# Nanobody variants against a bacterial nucleotidyltransferase substrate binding protein

Target, a bacterial nucleotidyltransferase substrate binding protein: MAEILDLTALDKATASFKVALDEYAKDTSNEFVRDACIQRFEYCYDLAAKMIARYLSMAAANPSEVKEMSFQDKVREAYSQKLLQNSWDVWWVYRDNRNKTSHSYNLNVVLEIMQDIDSFYDEVAYLLHALQTKSKTQGAS

Starting nanobody (numbered sequentially, not by an antibody scheme): QLQLVESGGGLVQAGGSMRLSCAASRNIATANVGWHRQAPGKQRELVAKIIVNILTYADSVKGRFTISRDNTKNTVYLQMNSLKVEDTAVYYCAARDINQTPYYWGQGTQVTVSS

A model of the two together, with the target as the first chain:
């Protein structure tokens, strides 16, 4: 049975994230839209991490070895396969931001995360497009 | 421990230019490095940040300020052009490296823009 990577959740989450970011750009003092941006960042991050791991497992000769890889190594491998614009030397910031949302929501933390949120959106949008392209290429050939 | 030393501040007329330097005690090629500023009676705010090749600017400085890094000198720069009186503040360099250490702050450098 051929495995097919289901990108529906990531696609919807990425679109929803863009909507929140666009609304925030209209009025950056709107704390409710800012909270929505943070929540959608969390969701997109978790889905991106999941999709990276699933793709690498499907592409690997030995999927169990992928399960043993650190997230850092999964990001490096995904970057080498052209799934990401940036490697771990950038992604550690996004991982750190994701960890902060799990432990604290004080204003300073939120504003710090918002500094990086547009560049993270660009990374997730790139990942989604790259995964869609690889799915089509496999189907065509 | 990471140590940061700012320099290059001073007095400048509105419309003028100034370059701030932040010298780090060790390699910062993969660090999250930023310039922050605090005007009297105001909260400290991000001015510019660099993470590898990703540059972030506050809206109030876009097009006027440029952040850059020289990894051979472990130094981050803030080139400030078209300065306004509103840019008057103490400017701080802050960094956190890839190993998730706490933020390290410099002591700050005063920038005063006269009309």
């Amino acid at each position: 049975m051929a495995e097919i990577l289901d990108l529906t959740a990531l696609d919807k989450a990425t679109a929803s994230f863009k909507v929140a970011l666009d609304e925030y750009a209209k009025d950056t003092s709107n704390e409710f839209v800012r909270d929505a941006c943070i929540q959608r960042f969390e969701y997109c991050y978790d889905l991106a991490a999941k999709m990276i791991a699933r793709y690498l497992s499907m592409a690997a000769a030995n999927p169990s070895e992928v399960k043993e890889m650190s997230f850092q190594d999964k990001v490096r491998e995904a970057y080498s396969q052209k799934l990401l614009q940036n490697s771990w030397d950038v992604w550690w910031v996004y991982r750190d931001n994701r960890n902060k949302t799990s432990h604290s929501y004080n204003l300073n933390v939120v504003l710090e995360i918002m500094q990086d949120i547009d560049s993270f959106y660009d990374e997730v949008a790139y990942l989604l497009h790259a995964l869609q392209t690889k799915s089509k290429t496999q189907g065509a050939s | 421990q990471l140590q940061l030393v700012e320099s290059g501040g001073g007095l400048v007329q509105a419309g003028g230019s100034m370059r701030l330097s932040c010298a780090a005690s060790r390699n910062i090629a993969t660090a999250n490095v930023g310039w922050h500023r605090q005007a009297p009676g105001k909260q400290r705010e991000l001015v510019a940040k660099i993470i590898v090749n990703i540059l972030t600017y506050a809206d109030s400085v876009k097009g006027r300020f440029t952040i850059s890094r020289d990894n051979t000198k472990n130094t981050v720069y803030l080139q400030m052009n078209s300065l306004k009186v509103e840019d008057t503040a103490v400017y701080y360099c802050a960094a956190r490296d890839i190993n998730q250490t706490p933020y390290y702050w410099g002591q700050g450098t005063q920038v005063t823009v006269s009309s």

All structures and binding outcomes here are a model's predictions, presumably reasonable but not measured.

## Design 1

The binder received Thr56→Phe in CDR2, with Arg96→Asn and Gln100→Trp in CDR3. Arg96 had formed a salt bridge with target Asp96, near target Lys100, while Thr56 and Gln100 had grazed target Gln115 and Arg95, respectively.

These mutations decreased predicted affinity relative to the start, which was kept. The model could not place the variant reliably, perhaps because neutral asparagine cannot replace the salt bridge.

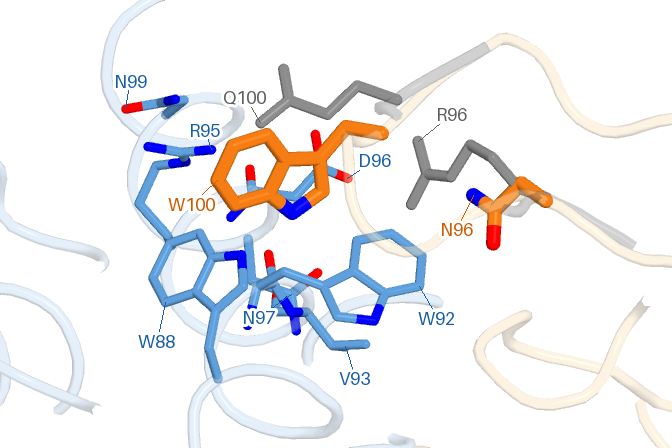
Arg96→Asn and Gln100→Trp overlaid on the earlier pose, with old side chains gray, new ones orange, and target residues, including Arg95 and Asp96, blue. Each close-up shows one of several predicted models, with close polar atoms joined by dashes; a bond that most other predictions lack is treated as absent in the text.

## Design 2

Binder mutations Ile54→Val, Arg96→Tyr and Asp97→Asn altered residues that had, respectively, packed against target Val90 and Ser119, paired with target Asp96, and brushed target Trp92.

As a result, predicted affinity was lost, and the start remained the best design so far. No dependable pose emerged; losing the charge pair or shortening a hydrophobic side chain may have contributed.

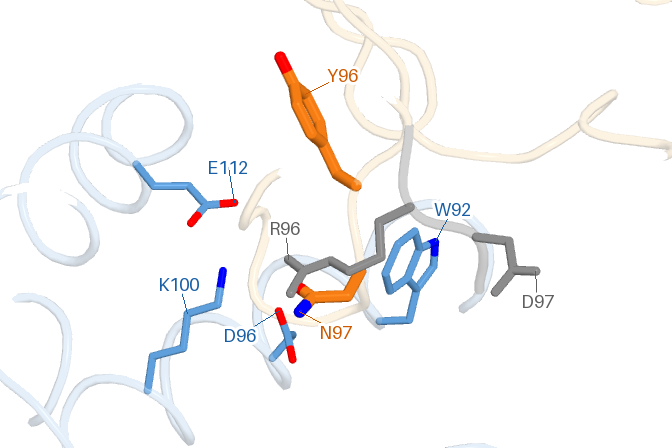
Arg96→Tyr and Asp97→Asn on the earlier pose, near target Trp92, Asp96 and Lys100.

## Design 3

The binder took Asn32→Leu in CDR1 and Ile98→Tyr in CDR3. Both old residues had rested against target Trp92, and Ile98 also against target Trp88.

Against the start, predicted binding was far stronger, and both mutations were carried forward. Leu32 contacted target Trp92 and Val93, Tyr98 kept both tryptophans, and binder Ile51 gained contact with Trp92. Leucine plausibly suits this nonpolar patch better than a polar amide, although neither mutation was tested alone.

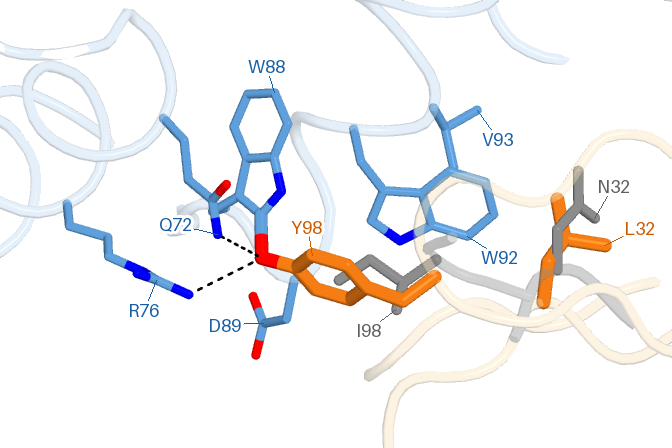
Asn32→Leu and Ile98→Tyr beside target Trp88, Trp92 and Val93.

## Design 4

Tyr98→Val and Asn99→Met changed the binder's CDR3. Tyr98 had lain against target Trp88 and Trp92, whereas Asn99 had no consistent partner.

I'd call this pair a predicted loser, so design 3 stayed. Val98 touched only Trp92, and Met99 found no lasting contact. Valine was probably too short to span both rings.

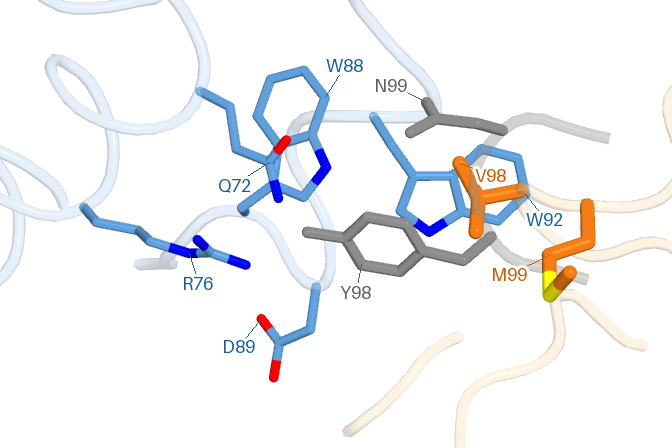
Tyr98→Val and Asn99→Met near target Trp88 and Trp92.

## Design 5

The binder mutations were Ile54→Asn and Arg96→Ala. Ile54 had contacted target Val90 and Ser119; Arg96 had leaned on target Trp92 while pairing with target Asp96.

Together they sharply decreased predicted affinity relative to design 3 and were dropped. The pose became uncertain, possibly because a hydrophobic contact turned polar just as the salt bridge was removed.

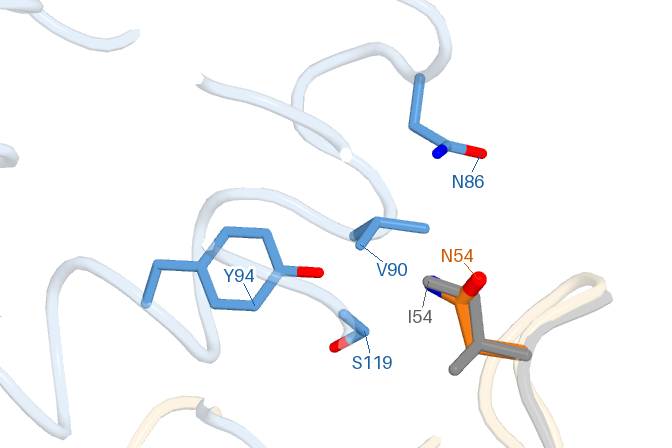
Ile54→Asn on the earlier pose, beside target Val90 and Ser119.

## Design 6

This binder combined Thr30→Ile, Leu32→Pro and Arg96→Ser. On the target, Thr30 had touched Asp89, Leu32 had covered Trp92 and Val93, and Arg96 had engaged Trp92 and Asp96.

Much predicted affinity was lost, leaving design 3 ahead. No reliable complex was modelled. Proline may have distorted CDR1 by restricting its backbone, and serine lacks arginine's reach and charge.

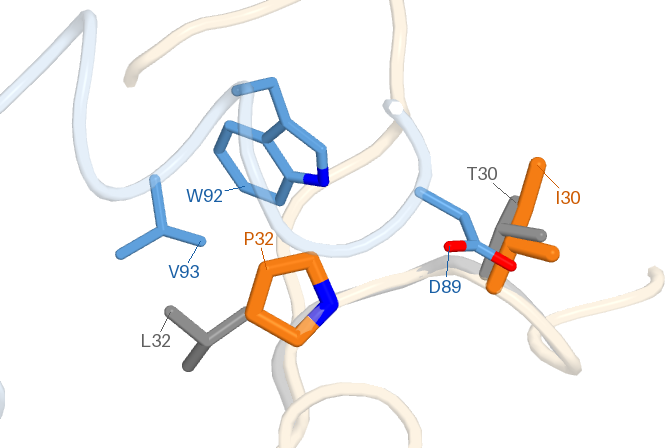
Thr30→Ile and Leu32→Pro on the earlier pose, with target Asp89, Trp92 and Val93.

## Design 7

Ile51→Arg, Thr56→Leu and Asp97→Asn entered the binder together. Ile51 had sat against target Val90 and Trp92, while Thr56 and Asp97 had skimmed target Gln115 and Trp92, respectively.

Compared with design 3, which was kept, predicted binding was far weaker. The model settled on no clear pose. Pushing a long, charged arginine into a nonpolar patch is one likely cause.

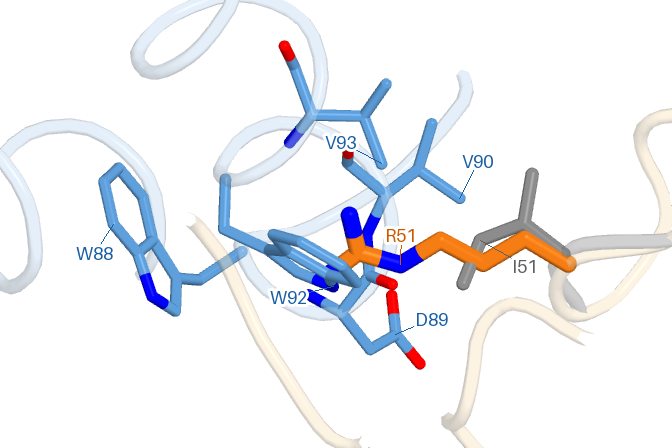
Ile51→Arg on the earlier pose, among target Val90, Trp92 and Val93.

## Design 8

The binder acquired Val52→Gly, Thr56→Tyr and Asp97→Trp. Val52 had packed against target Asp89 and Val90; the other two had only brushed target Gln115 and Trp92.

I'd call this set a predicted winner over design 3, making it the best design so far. Tyr56 packed against Gln115, and binder Thr30 gained a backbone hydrogen bond to Trp92. Gly52 and Trp97 made only faint contacts, and binder Ile51 lost its contact with Trp92. The added interactions may have outweighed the lost packing, but no single mutation can be credited.

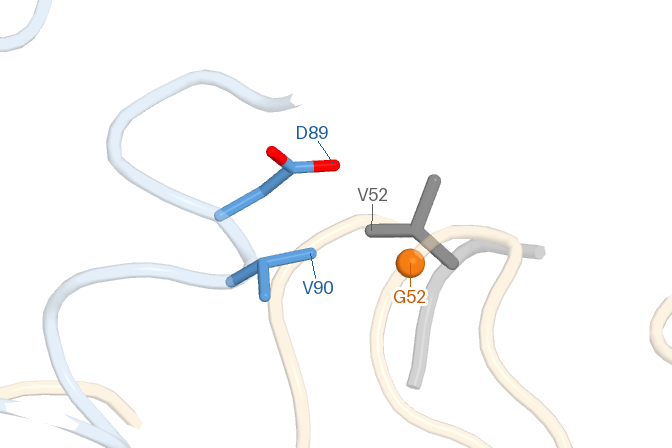
Val52→Gly beside target Asp89 and Val90.

## Design 9

The binder mutations were Lys49→His, Arg96→Leu and Tyr98→Gln. Lys49 had hydrogen-bonded to target Gln115 and paired with target Asp116, as Arg96 had with target Asp96. Tyr98 had contacted target Trp88 and Trp92 and hydrogen-bonded to target Gln72.

The changes greatly decreased predicted affinity, so design 8 stood. Placement was unreliable, plausibly because two salt bridges and an aromatic ring were removed at once.

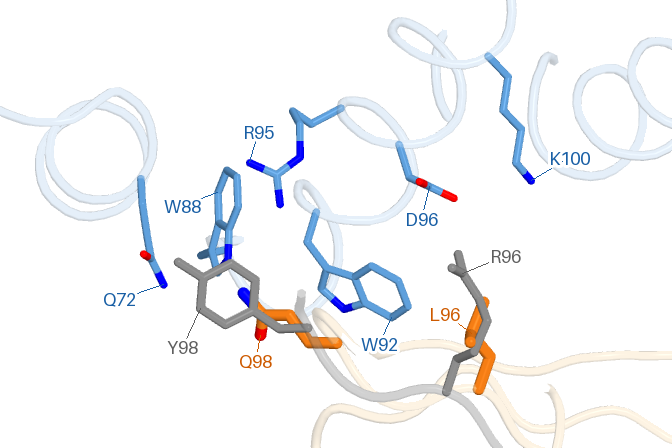
Tyr98→Gln and Arg96→Leu with target Gln72, Trp88, Trp92 and Asp96.

## Design 10

This binder carried Leu32→Tyr, Ile54→Leu and Asn99→Asp. Leu32 had met target Trp92 and Val93, Ile54 had met target Val90 and Ser119, and Asn99 had lacked a steady partner.

As a result, much of design 8's predicted affinity was lost, and the mutations were discarded. With no trustworthy pose, the reason is unclear, though tyrosine may be too bulky for position 32.

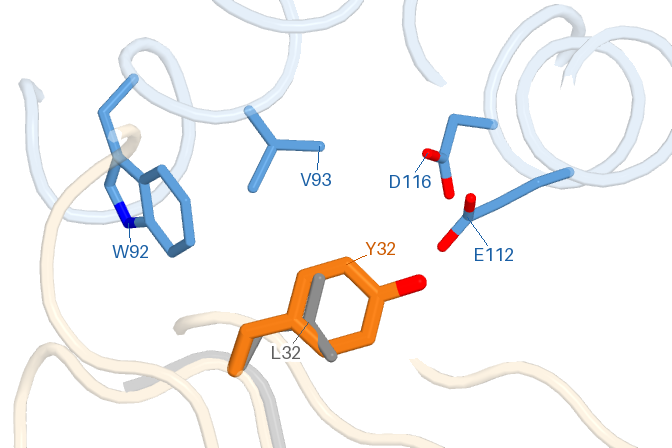
Leu32→Tyr near target Trp92, Val93 and Asp116.

## Design 11

Leu32→Glu and Tyr56→Ser replaced two of the binder's packing residues, the first on target Trp92 and Val93, the second on target Gln115.

Against design 8, which remained in place, predicted binding was far weaker. No convincing pose was found. Burying glutamate's charge against nonpolar side chains would probably be costly, and serine offers little surface for packing.

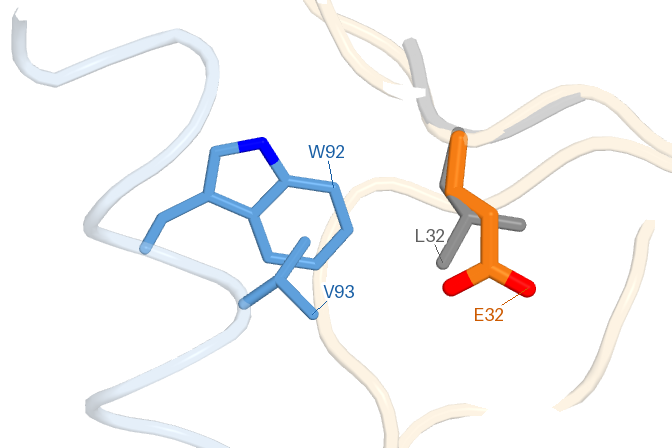
Leu32→Glu on the earlier pose, beside target Trp92 and Val93.

## Design 12

The binder received Lys49→Asn, Arg96→His and Asn99→Asp. Lys49 and Arg96 had formed salt bridges with target Asp116 and Asp96, respectively; Asn99 had made no stable contact.

I'd call this combination a heavy predicted loser, and design 8 was retained. The binding geometry was unresolved. Asparagine is neutral and histidine mostly so, which likely left both target aspartates without a positive partner.

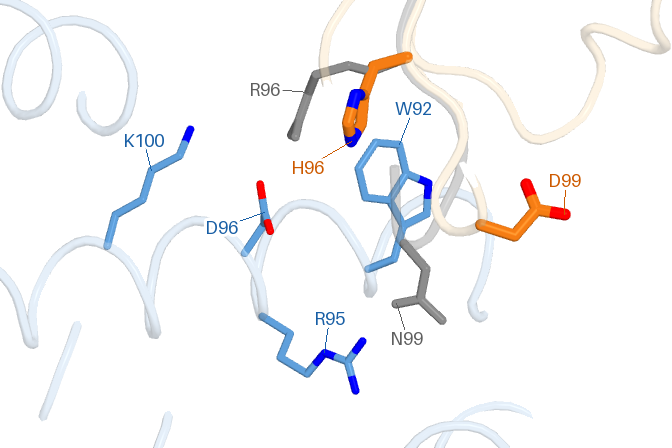
Arg96→His and Asn99→Asp on the earlier pose, near target Trp92 and Asp96.

## Design 13

Tyr56→Ile, Trp97→Leu and Tyr98→Ile made three aromatic binder residues aliphatic. On the target, Tyr56 had contacted Gln115, Trp97 had grazed Trp92, and Tyr98 had engaged Gln72, Trp88 and Trp92.

These mutations increased predicted affinity over design 8 and were carried forward. Ile56 packed against target Asp116, Leu97 stayed peripheral, and Ile98 kept both tryptophans but lost Gln72. Binder Asn99 gained a hydrogen bond to Trp88 and binder Tyr103 packed against target Glu112, while binder Thr30 lost its contacts. The gain may reflect CDR3 settling differently as a whole.

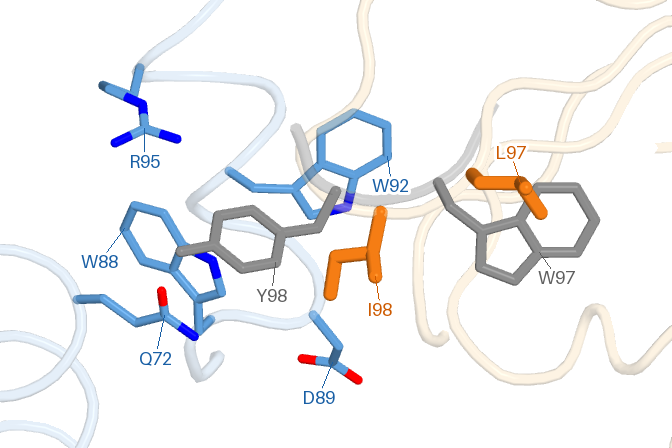
Tyr98→Ile and Trp97→Leu with target Gln72, Trp88 and Trp92.

## Design 14

The binder took Ile56→Thr, Asn99→Asp and Gln100→Glu. The old residues had, respectively, packed against target Asp116, hydrogen-bonded to target Trp88, and brushed target Trp92.

Predicted affinity was neither appreciably gained nor lost, so design 13 stayed. Asp99 preserved the hydrogen bond, while Thr56 and Glu100 lightly touched target Gln115 and Trp92. These positions appeared to tolerate polar substitutions.

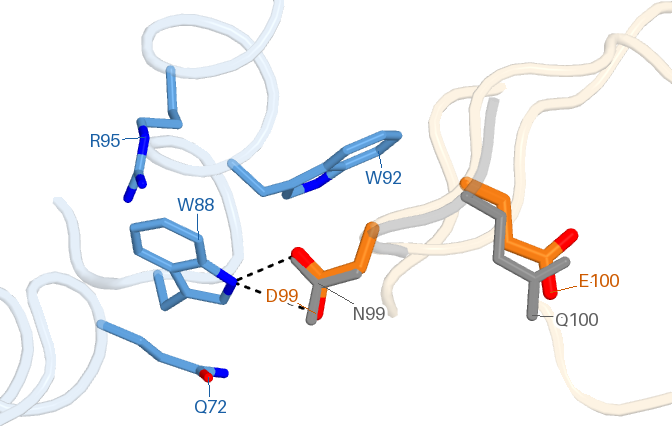
Asn99→Asp and Gln100→Glu near target Trp88, Trp92 and Arg95.

## Design 15

Ile98→Pro and Asn99→Gly altered neighbouring binder residues. Ile98 had spanned target Trp88 and Trp92, and Asn99 had hydrogen-bonded to Trp88.

Compared with design 13, predicted binding was weaker, and neither mutation was kept. Pro98 retained only Trp92, and Gly99 skimmed target Trp92 and Asp96. Binder Arg96 gained a salt bridge to target Glu112, which apparently did not compensate for losing Trp88.

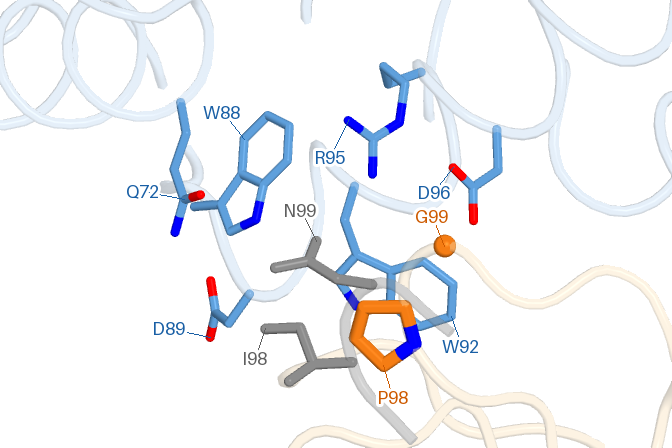
Ile98→Pro and Asn99→Gly beside target Trp88, Trp92 and Asp96.

## What the target wants

Design 13 was the best overall, with a confidently modelled interface and far stronger predicted binding than the start. It carried Asn32→Leu, Val52→Gly, Thr56→Ile and Asp97→Leu.

Its sequence: QLQLVESGGGLVQAGGSMRLSCAASRNIATALVGWHRQAPGKQRELVAKIIGNILIYADSVKGRFTISRDNTKNTVYLQMNSLKVEDTAVYYCAARLINQTPYYWGQGTQVTVSS

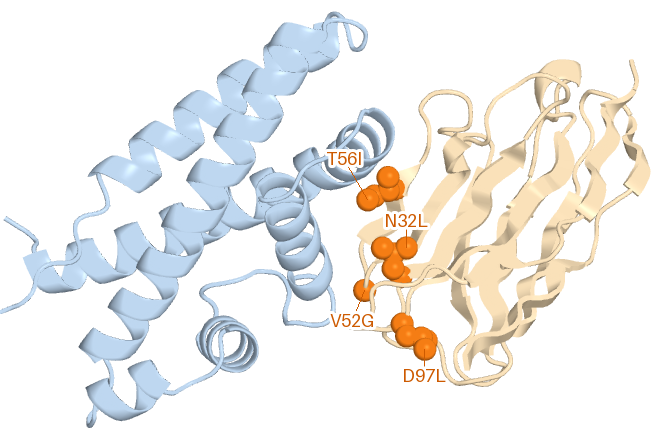
The final complex, with the target pale blue, the binder pale orange, and side chains that differ from the start as orange spheres.

Because mutations always came in groups, preferences at single positions are inferences. The predictions favor hydrophobic cover for target Trp88, Val90, Trp92 and Val93: binder Leu32, Ile51 and Ile54, plus isoleucine or tyrosine at 98 to reach both tryptophans.

They also favor positive charges at binder Lys49 and Arg96, facing target Asp116 and Asp96. Binder Leu46 adds packing against target Gln115, while binder Asn99 and Tyr103 supply hydrogen bonds to target Trp88 and Glu112. Binder positions 56, 97 and 100 appear more permissive.

The predictions argue against replacing either basic residue, putting charge at binder positions 32 or 51, using proline or tyrosine at 32, or shrinking residue 98 until it no longer reaches target Trp88.